Scientist: The target is acyl carrier protein from the Terrabacteria group: MAVYDKIKQLIIDELSVDESKISPNARLVEDLGADSIDAVELIMKVEDEFNVQISDEVLQSIKTVNDLVAYLENNK
The starting nanobody, numbered sequentially, is: QVQLVESGGGSVQAGGSLRLSCAASGSTISDYIMAWFRQAPGKGREGVAVIGRRARYADAVKGRFTISQDNAKNTLYLQMNSLKPEDTAMYYCAADSGGVLPRDYFLTGIYDYWGQGTQVTVSS

Computed backbone of the complex, before any changes:
Amino acid sequence: MAVYDKIKQLIIDELSVDESKISPNARLVEDLGADSIDAVELIMKVEDEFNVQISDEVLQSIKTVNDLVAYLENNK
Amino acid sequence: QVQLVESGGGSVQAGGSLRLSCAASGSTISDYIMAWFRQAPGKGREGVAVIGRRARYADAVKGRFTISQDNAKNTLYLQMNSLKPEDTAMYYCAADSGGVLPRDYFLTGIYDYWGQGTQVTVSS
């Protein structure tokens, strides 16, 4: 399964959003309805799923679905 | 800017219940991550419960305390059931405007706005 598809499934599971709202440019807070806690928890689930460690600095810069996908593609 | 005022504290026997309120003014609490903290004598201020889209609890209170919001009244609540002497503390309402995304929302440094606190005393 491609990185994007895995991220999309995590977003559906963690945020309970309709799949149709999810796109690469969708913003986690403004477009998908996450609050700050939801965003951090999603990112931590991504860390567990992909066995990566996202620095606190990078965590602050993640705003869209593609920010997560790009990070994972560049750090595998 | 939001101002927070706690109420509902008091003395209660172990096993009893209390409901704390945190009345907010100046801003709408739905715009914030809201939390309850507590500070027992001689201890640091510790997180109790946090609410955004959903509630999260410290292990020590899970199953006994319930955090909730009434947006129409702009008020945060903490329902405390099955109270124990170790729950004795000053309880504080706090609000985070979301400027930083820390991994632990139970840290005091995250919260920009605080109430003055309400005392809860649980006797055995």

Colleague: All structures and outcomes here are computed predictions, which real binding may not match.

Scientist: Is the target predicted to be held more firmly with the binder mutations Gly52→Ser, Leu101→Ile and Tyr105→Gly? In CDR2, Gly52 grazes target Asp35. In CDR3, Leu101 meets target Ser36, Val40, Leu59 and Gln60, while Tyr105 covers target Ser36 and Ile37.

Colleague: No, far less firmly, with no reliable docking predicted. Removing the ring may uncover hydrophobic surface, but the mutations can't be judged separately.

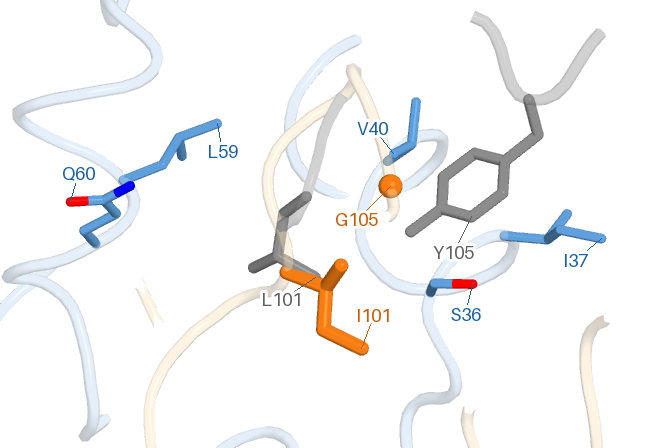
Leu101→Ile and Tyr105→Gly near target Ser36, Ile37, Val40 and Leu59, with old side chains gray, new ones orange and target residues blue. The close-ups each come from a single predicted structure, whose polar contacts are dashed; the text follows the consensus of the predictions, so the two can differ.

Scientist: Should we expect improvement from Tyr105→Pro alone, replacing that ring over target Ser36 and Ile37?

Colleague: No, expect a steep decline and an uncertain placement. Proline is smaller and constrains the backbone, which this version of the loop may not accommodate.

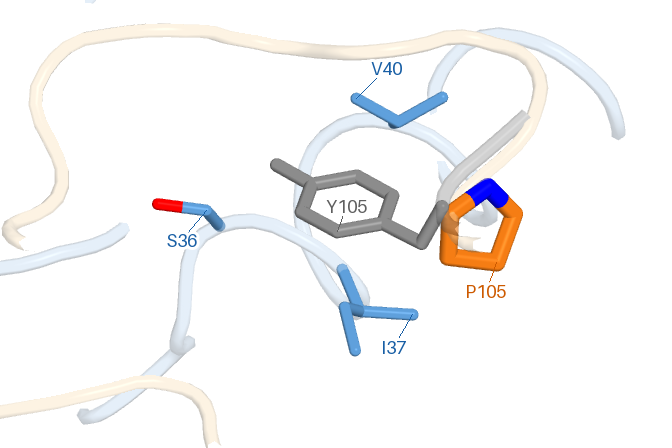
Tyr105→Pro, overlaid on the earlier pose, near target Ser36, Ile37 and Val40.

Scientist: Characterise Ser97→Thr, Leu101→Tyr and Pro102→Ser in CDR3. Ser97 has no steady contact, Leu101 lies against target Val40 and Leu59, and Pro102 brushes Val40.

Colleague: Improved predicted binding, making this the reference, our best so far. Tyr101 keeps leucine's contacts, including the backbone hydrogen bond to target Gln60, adds target Ala39 and hydrogen-bonds to target Ile62's backbone. Thr97 and Ser102 add no contacts, and binder Arg53 loses its bond to target Leu15's backbone. A ring with a polar tip plausibly suits this patch, though tyrosine's contribution isn't isolated.

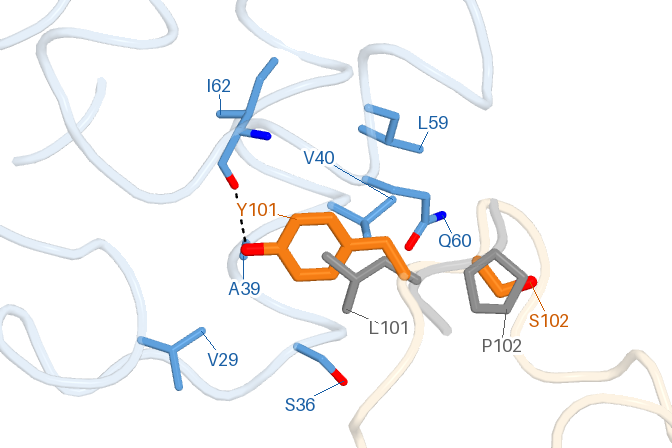
Leu101→Tyr and Pro102→Ser near target Ala39, Val40, Leu59, Gln60 and Ile62.

Scientist: Do Arg56→Lys, Gly98→Thr and Arg103→Gln tighten the modelled grip? Arg56 in CDR2 touches target Ile37 and forms salt bridges with Asp38 and Glu41. Gly98 skims target Ser36. Arg103 bridges to target Glu47 and Asp56, and contacts Leu59 and Ile54's backbone.

Colleague: No, it's predicted to be much looser, without a dependable arrangement. Glutamine lacks the charge and lysine lacks arginine's broad hydrogen-bonding group, so both acidic patches may suffer.

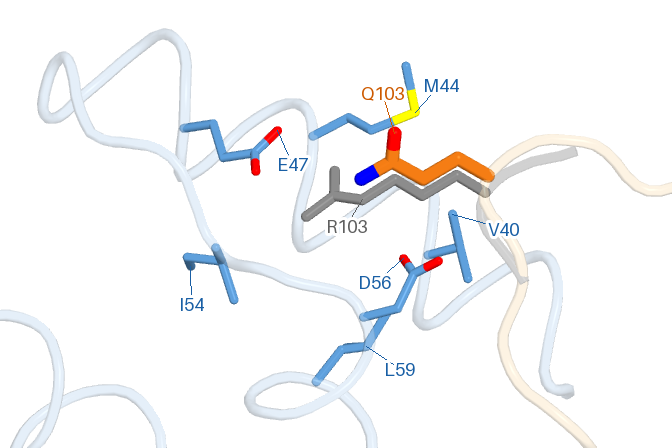
Arg103→Gln near target Glu47, Ile54, Asp56 and Leu59.

Scientist: Would Tyr101→Ile, Ser102→Thr and Tyr105→Gly help? Tyr101 spans target Ser36, Val40 and Leu59, Ser102 grazes Val40, and Tyr105 hydrogen-bonds to Ser36 and covers Ile37.

Colleague: No, expect a large decline and no settled complex. Losing both rings probably strips away too much contact surface.

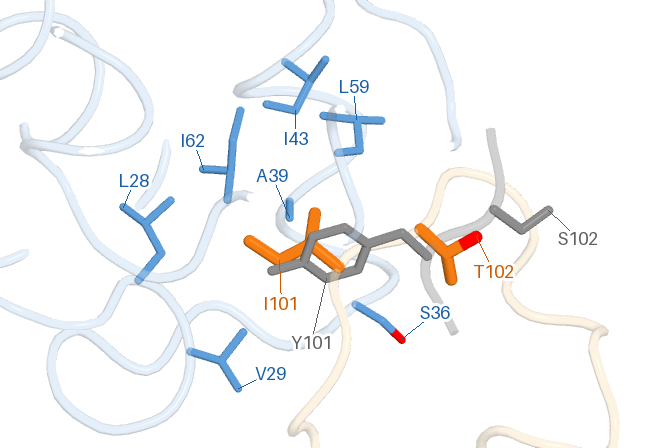
Tyr101→Ile and Ser102→Thr near target Ser36, Ala39, Leu59 and Ile62.

Scientist: What is the outlook for Ile110→Leu, at a CDR3 position without steady target contact?

Colleague: Improved predicted binding, so it joins the reference. Leu110 has no steady contact either, and binder Arg103 stops touching target Leu59. The contacts don't explain the gain.

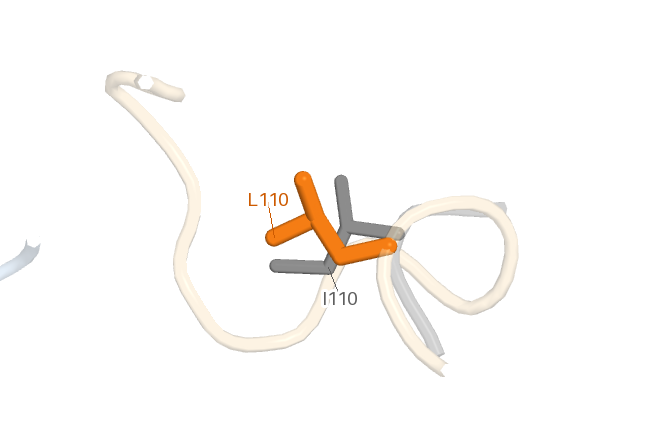
Ile110→Leu, with no target residue close enough to draw.

Scientist: Is the hold firmer with Arg53→Asn and Tyr105→Pro? In CDR2, Arg53 forms a salt bridge with target Asp38 and a backbone hydrogen bond to Asp35. Tyr105 rests on target Ile37.

Colleague: Yes, it's predicted to be firmer, and both enter the reference. Asn53 keeps the Asp35 bond and hydrogen-bonds to target Asp38 and Gly33's backbone, so a short polar side chain may fit this loop well. Pro105 still covers Ile37. Proline fared badly in the starting design, so its effect apparently depends on the accompanying changes.

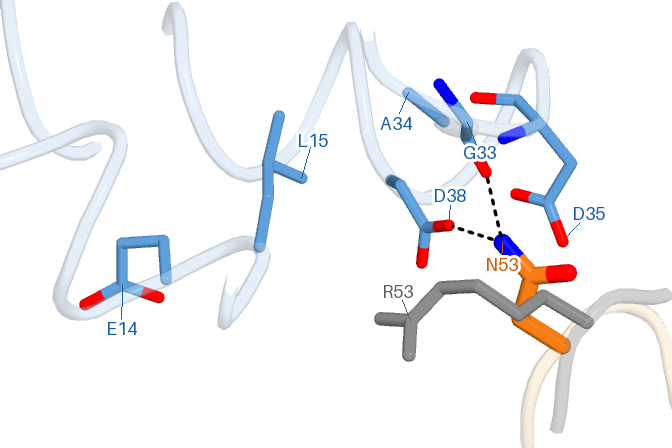
Arg53→Asn near target Gly33, Asp35 and Asp38.

Scientist: Should Ile33→Leu and Arg56→Ser improve things? Ile33 in CDR1 sits against target Asp35 and Ile37, and Arg56 pairs with target Asp38 and Glu41.

Colleague: No, expect a sharp drop, with the docking unresolved. Serine cannot make those salt bridges, a likely cost, although leucine's different branching could matter too.

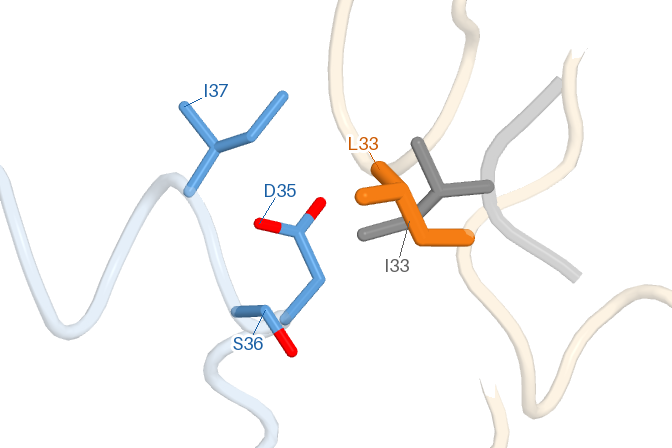
Ile33→Leu near target Asp35, Ser36 and Ile37.

Scientist: Characterise Arg54→Lys, where the CDR2 arginine forms a salt bridge with target Glu41.

Colleague: Essentially unchanged predicted binding, so the reference stays. Lys54 only brushes target Glu14, Asp38 and Glu41. That bridge seems dispensable, at least while a positive charge remains nearby.

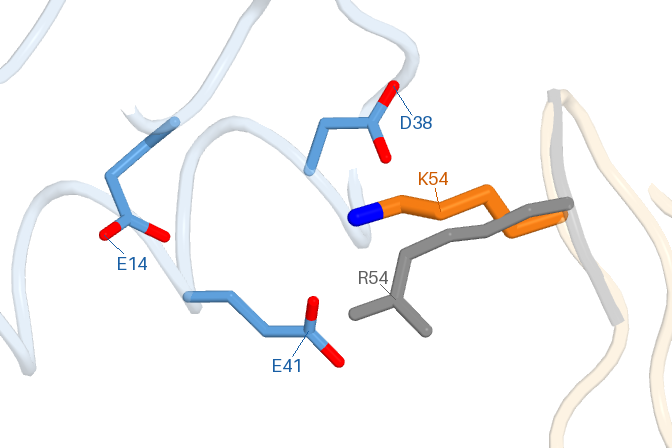
Arg54→Lys near target Glu14, Asp38 and Glu41.

Scientist: Do Gly52→Arg, Arg56→Met and Arg103→Phe secure the target better? Gly52 lies just beside target Asp35, Arg56 pairs with Asp38 and Glu41, and Arg103 touches Met44 while pairing with Glu47 and Asp56.

Colleague: No, the predicted hold is far weaker, with no trustworthy placement. Hydrophobic side chains cannot replace salt bridges, and an arginine at 52 may be crowded.

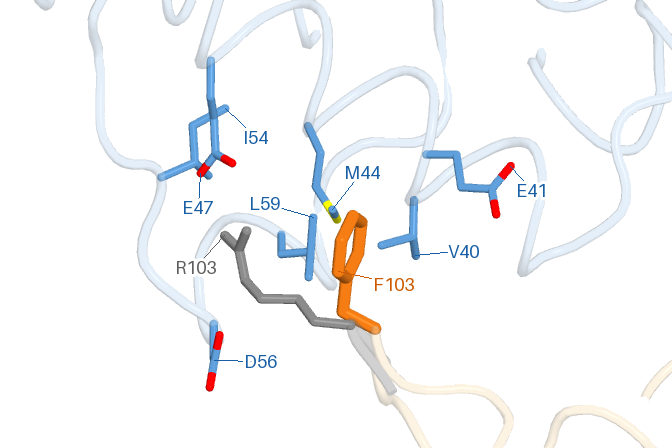
Arg103→Phe, overlaid on the earlier pose, near target Met44, Glu47 and Asp56.

Scientist: Would we expect a gain from Gly98→Leu, Tyr101→Asp and Arg103→Lys? Gly98 skims target Ser36, Tyr101 now reaches Ile43 as well as Val40 and Leu59, and Arg103 bridges Glu47 and Asp56.

Colleague: No, expect a severe decline and no clear binding mode. Aspartate brings negative charge to a hydrophobic patch on an acidic target, which could be enough. Lysine's own effect remains unknown.

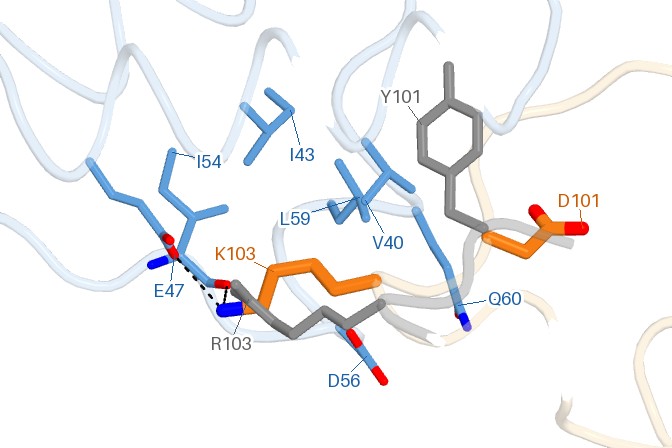
Tyr101→Asp and Arg103→Lys near target Val40, Ile43, Glu47, Asp56 and Leu59.

Scientist: Describe the outcome of Gly52→Arg, Asn53→Phe and Ser102→Met. Gly52 and Ser102 lightly touch target Asp35 and Val40 respectively, and Asn53 hydrogen-bonds to target Gly33, Asp35 and Asp38.

Colleague: Heavily impaired predicted binding, with the orientation uncertain. Phenylalanine's side chain cannot make asparagine's hydrogen bonds, and all three replacements add bulk that may not fit.

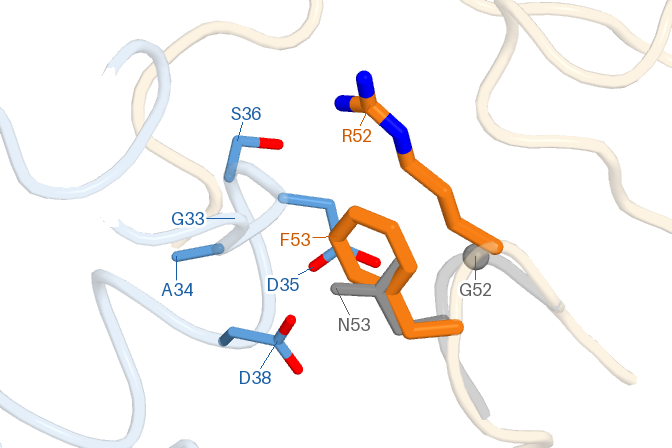
Asn53→Phe and Gly52→Arg, overlaid on the earlier pose, near target Gly33, Asp35 and Asp38.

Scientist: Does Val50→Tyr give a firmer hold? This CDR2 valine nestles against target Ile37.

Colleague: No, a much weaker one is predicted. Tyr50 still touches Ile37, but binder Arg56 loses both its Ile37 contact and its salt bridge to target Asp38. The larger ring probably displaces it.

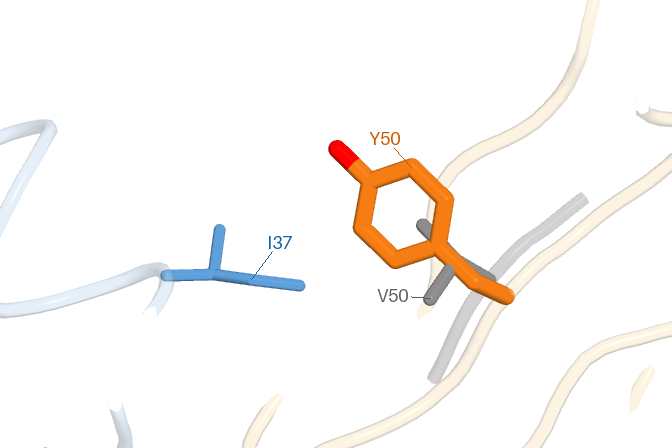
Val50→Tyr beside target Ile37.

Scientist: Should Tyr101→Ile and Arg103→Trp improve the binder? Tyr101 covers the target's Val40 patch and bonds to Ile62's backbone, while Arg103 engages target Glu47 and Asp56.

Colleague: No, expect a major decline, without a credible docking. Tyrosine's hydroxyl and arginine's charge both disappear, and hydrophobic bulk seemingly doesn't compensate.

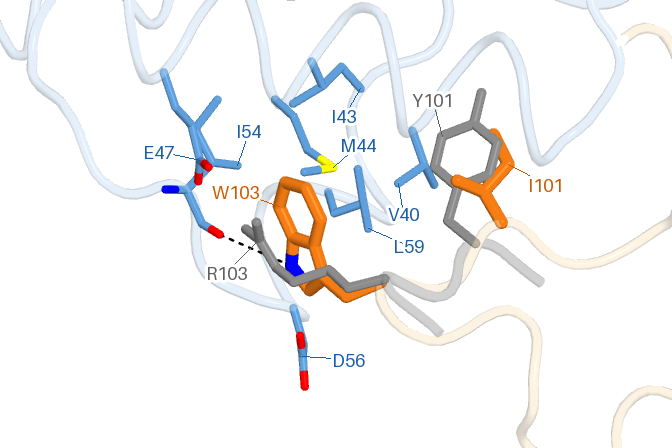
Arg103→Trp and Tyr101→Ile near target Val40, Met44, Glu47, Asp56 and Leu59.

Scientist: Characterise Asn53→Arg, Tyr101→Ile and Pro105→Gly. Asn53 bonds to target Gly33, Asp35 and Asp38, Tyr101 lies across Val40 and Leu59, and Pro105 touches Ile37.

Colleague: Greatly impaired predicted binding, and no well-defined complex. Arg53 was tolerated earlier, so suspicion falls on CDR3, where the smaller residues may lose contact and glycine may loosen the loop.

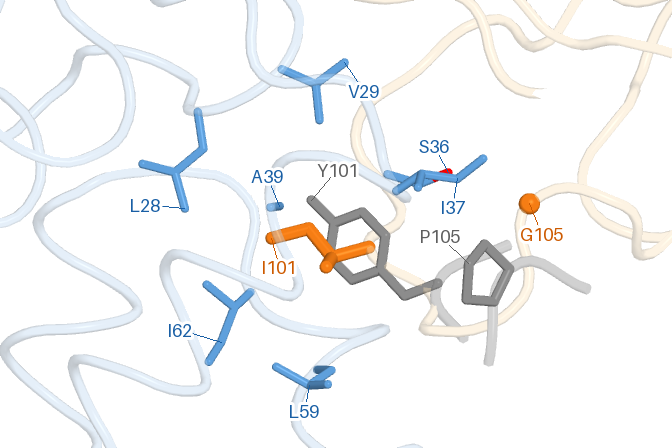
Tyr101→Ile and Pro105→Gly near target Ser36, Ile37, Leu59 and Ile62.

Scientist: Is the grip tighter with Val100→Ile? This CDR3 valine makes glancing contact with target Ser36 and Gln60.

Colleague: No, it's predicted to be about as firm, and the reference keeps valine. Ile100 touches the same residues just as lightly, so its extra carbon probably finds nothing to fill.

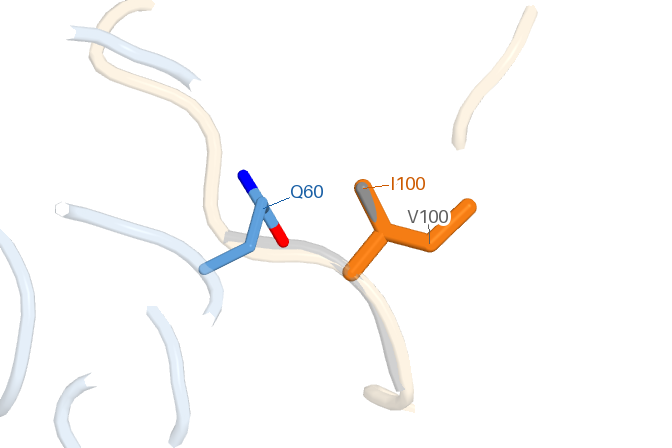
Val100→Ile near target Gln60.

Scientist: Should we expect progress from Gly52→Tyr and Val100→Pro? Gly52 grazes target Asp35, and Val100 skims Ser36 and Gln60.

Colleague: No, expect a steep decline and an unresolved placement. Tyrosine may crowd the target's loop, or proline may distort the binder's backbone beside Tyr101.

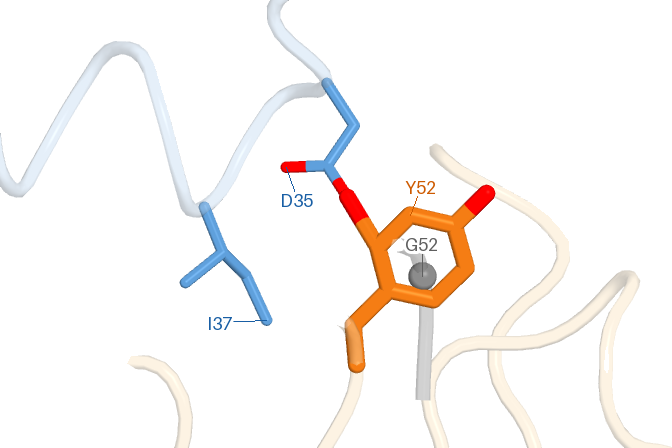
Gly52→Tyr near target Asp35 and Ile37.

Scientist: Characterise Ile33→Asn and Gly52→Ser. Ile33 leans on target Asp35 and Ile37, and Gly52 sits just beside Asp35.

Colleague: Strongly impaired predicted binding. Asn33 hydrogen-bonds to target Ser36 and still touches Ile37, while Ser52 presses against Asp35 and hydrogen-bonds to it. The new bonds may not repay the loss of hydrophobic cover on Ile37 or the crowding at 52.

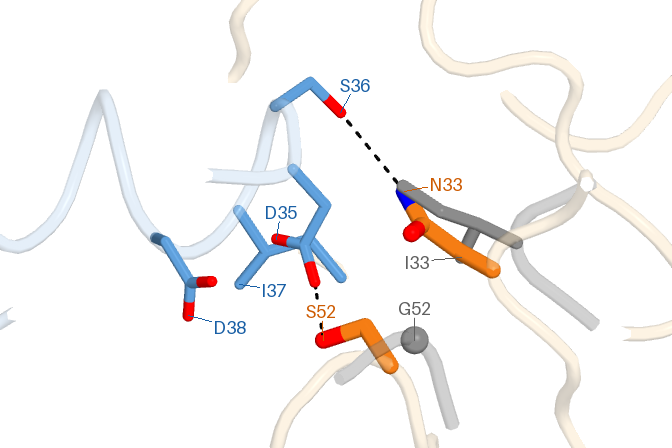
Ile33→Asn and Gly52→Ser near target Asp35, Ser36, Ile37 and Asp38.

Scientist: Which design comes out best?

Colleague: The one carrying Arg53→Asn, Ser97→Thr, Leu101→Tyr, Pro102→Ser, Tyr105→Pro and Ile110→Leu. It is predicted to bind far better than the start, with a confidently modelled interface. Its sequence is: QVQLVESGGGSVQAGGSLRLSCAASGSTISDYIMAWFRQAPGKGREGVAVIGNRARYADAVKGRFTISQDNAKNTLYLQMNSLKPEDTAMYYCAADTGGVYSRDPFLTGLYDYWGQGTQVTVSS

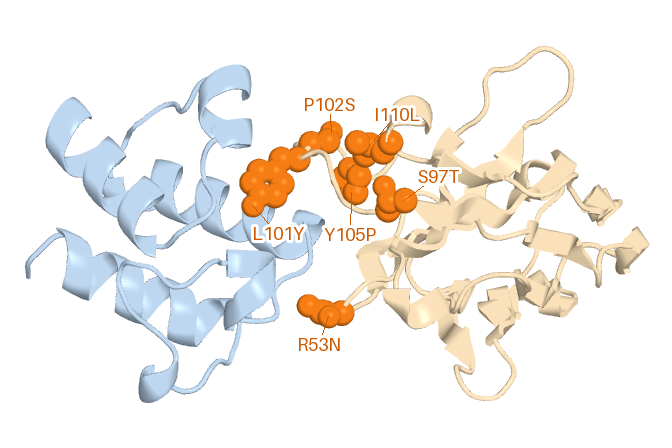
The final complex, with the target pale blue, the binder pale orange and side chains differing from the start as orange spheres.

Scientist: What does this target want from a binder?

Colleague: The predictions favor hydrophobic contact flanked by positive charge. Binder Tyr101 covers target Ala39, Val40, Ile43 and Leu59 and bonds to Ile62's backbone. Binder Ile33, Val50 and Pro105 surround target Ile37. Binder Arg56 pairs with target Asp38 and Glu41, and binder Arg103 with target Glu47 and Asp56. At binder position 53, small, polar asparagine complements the target's Gly33 and Asp35 backbone, while position 54 accepts lysine as well as arginine.

They argue against a bulky ring at binder position 50. They also disfavor any side chain at 52, replacing Arg56 or Arg103, isoleucine or aspartate at 101, and glycine at 105, although those changes only appear in combinations, so their individual costs are uncertain.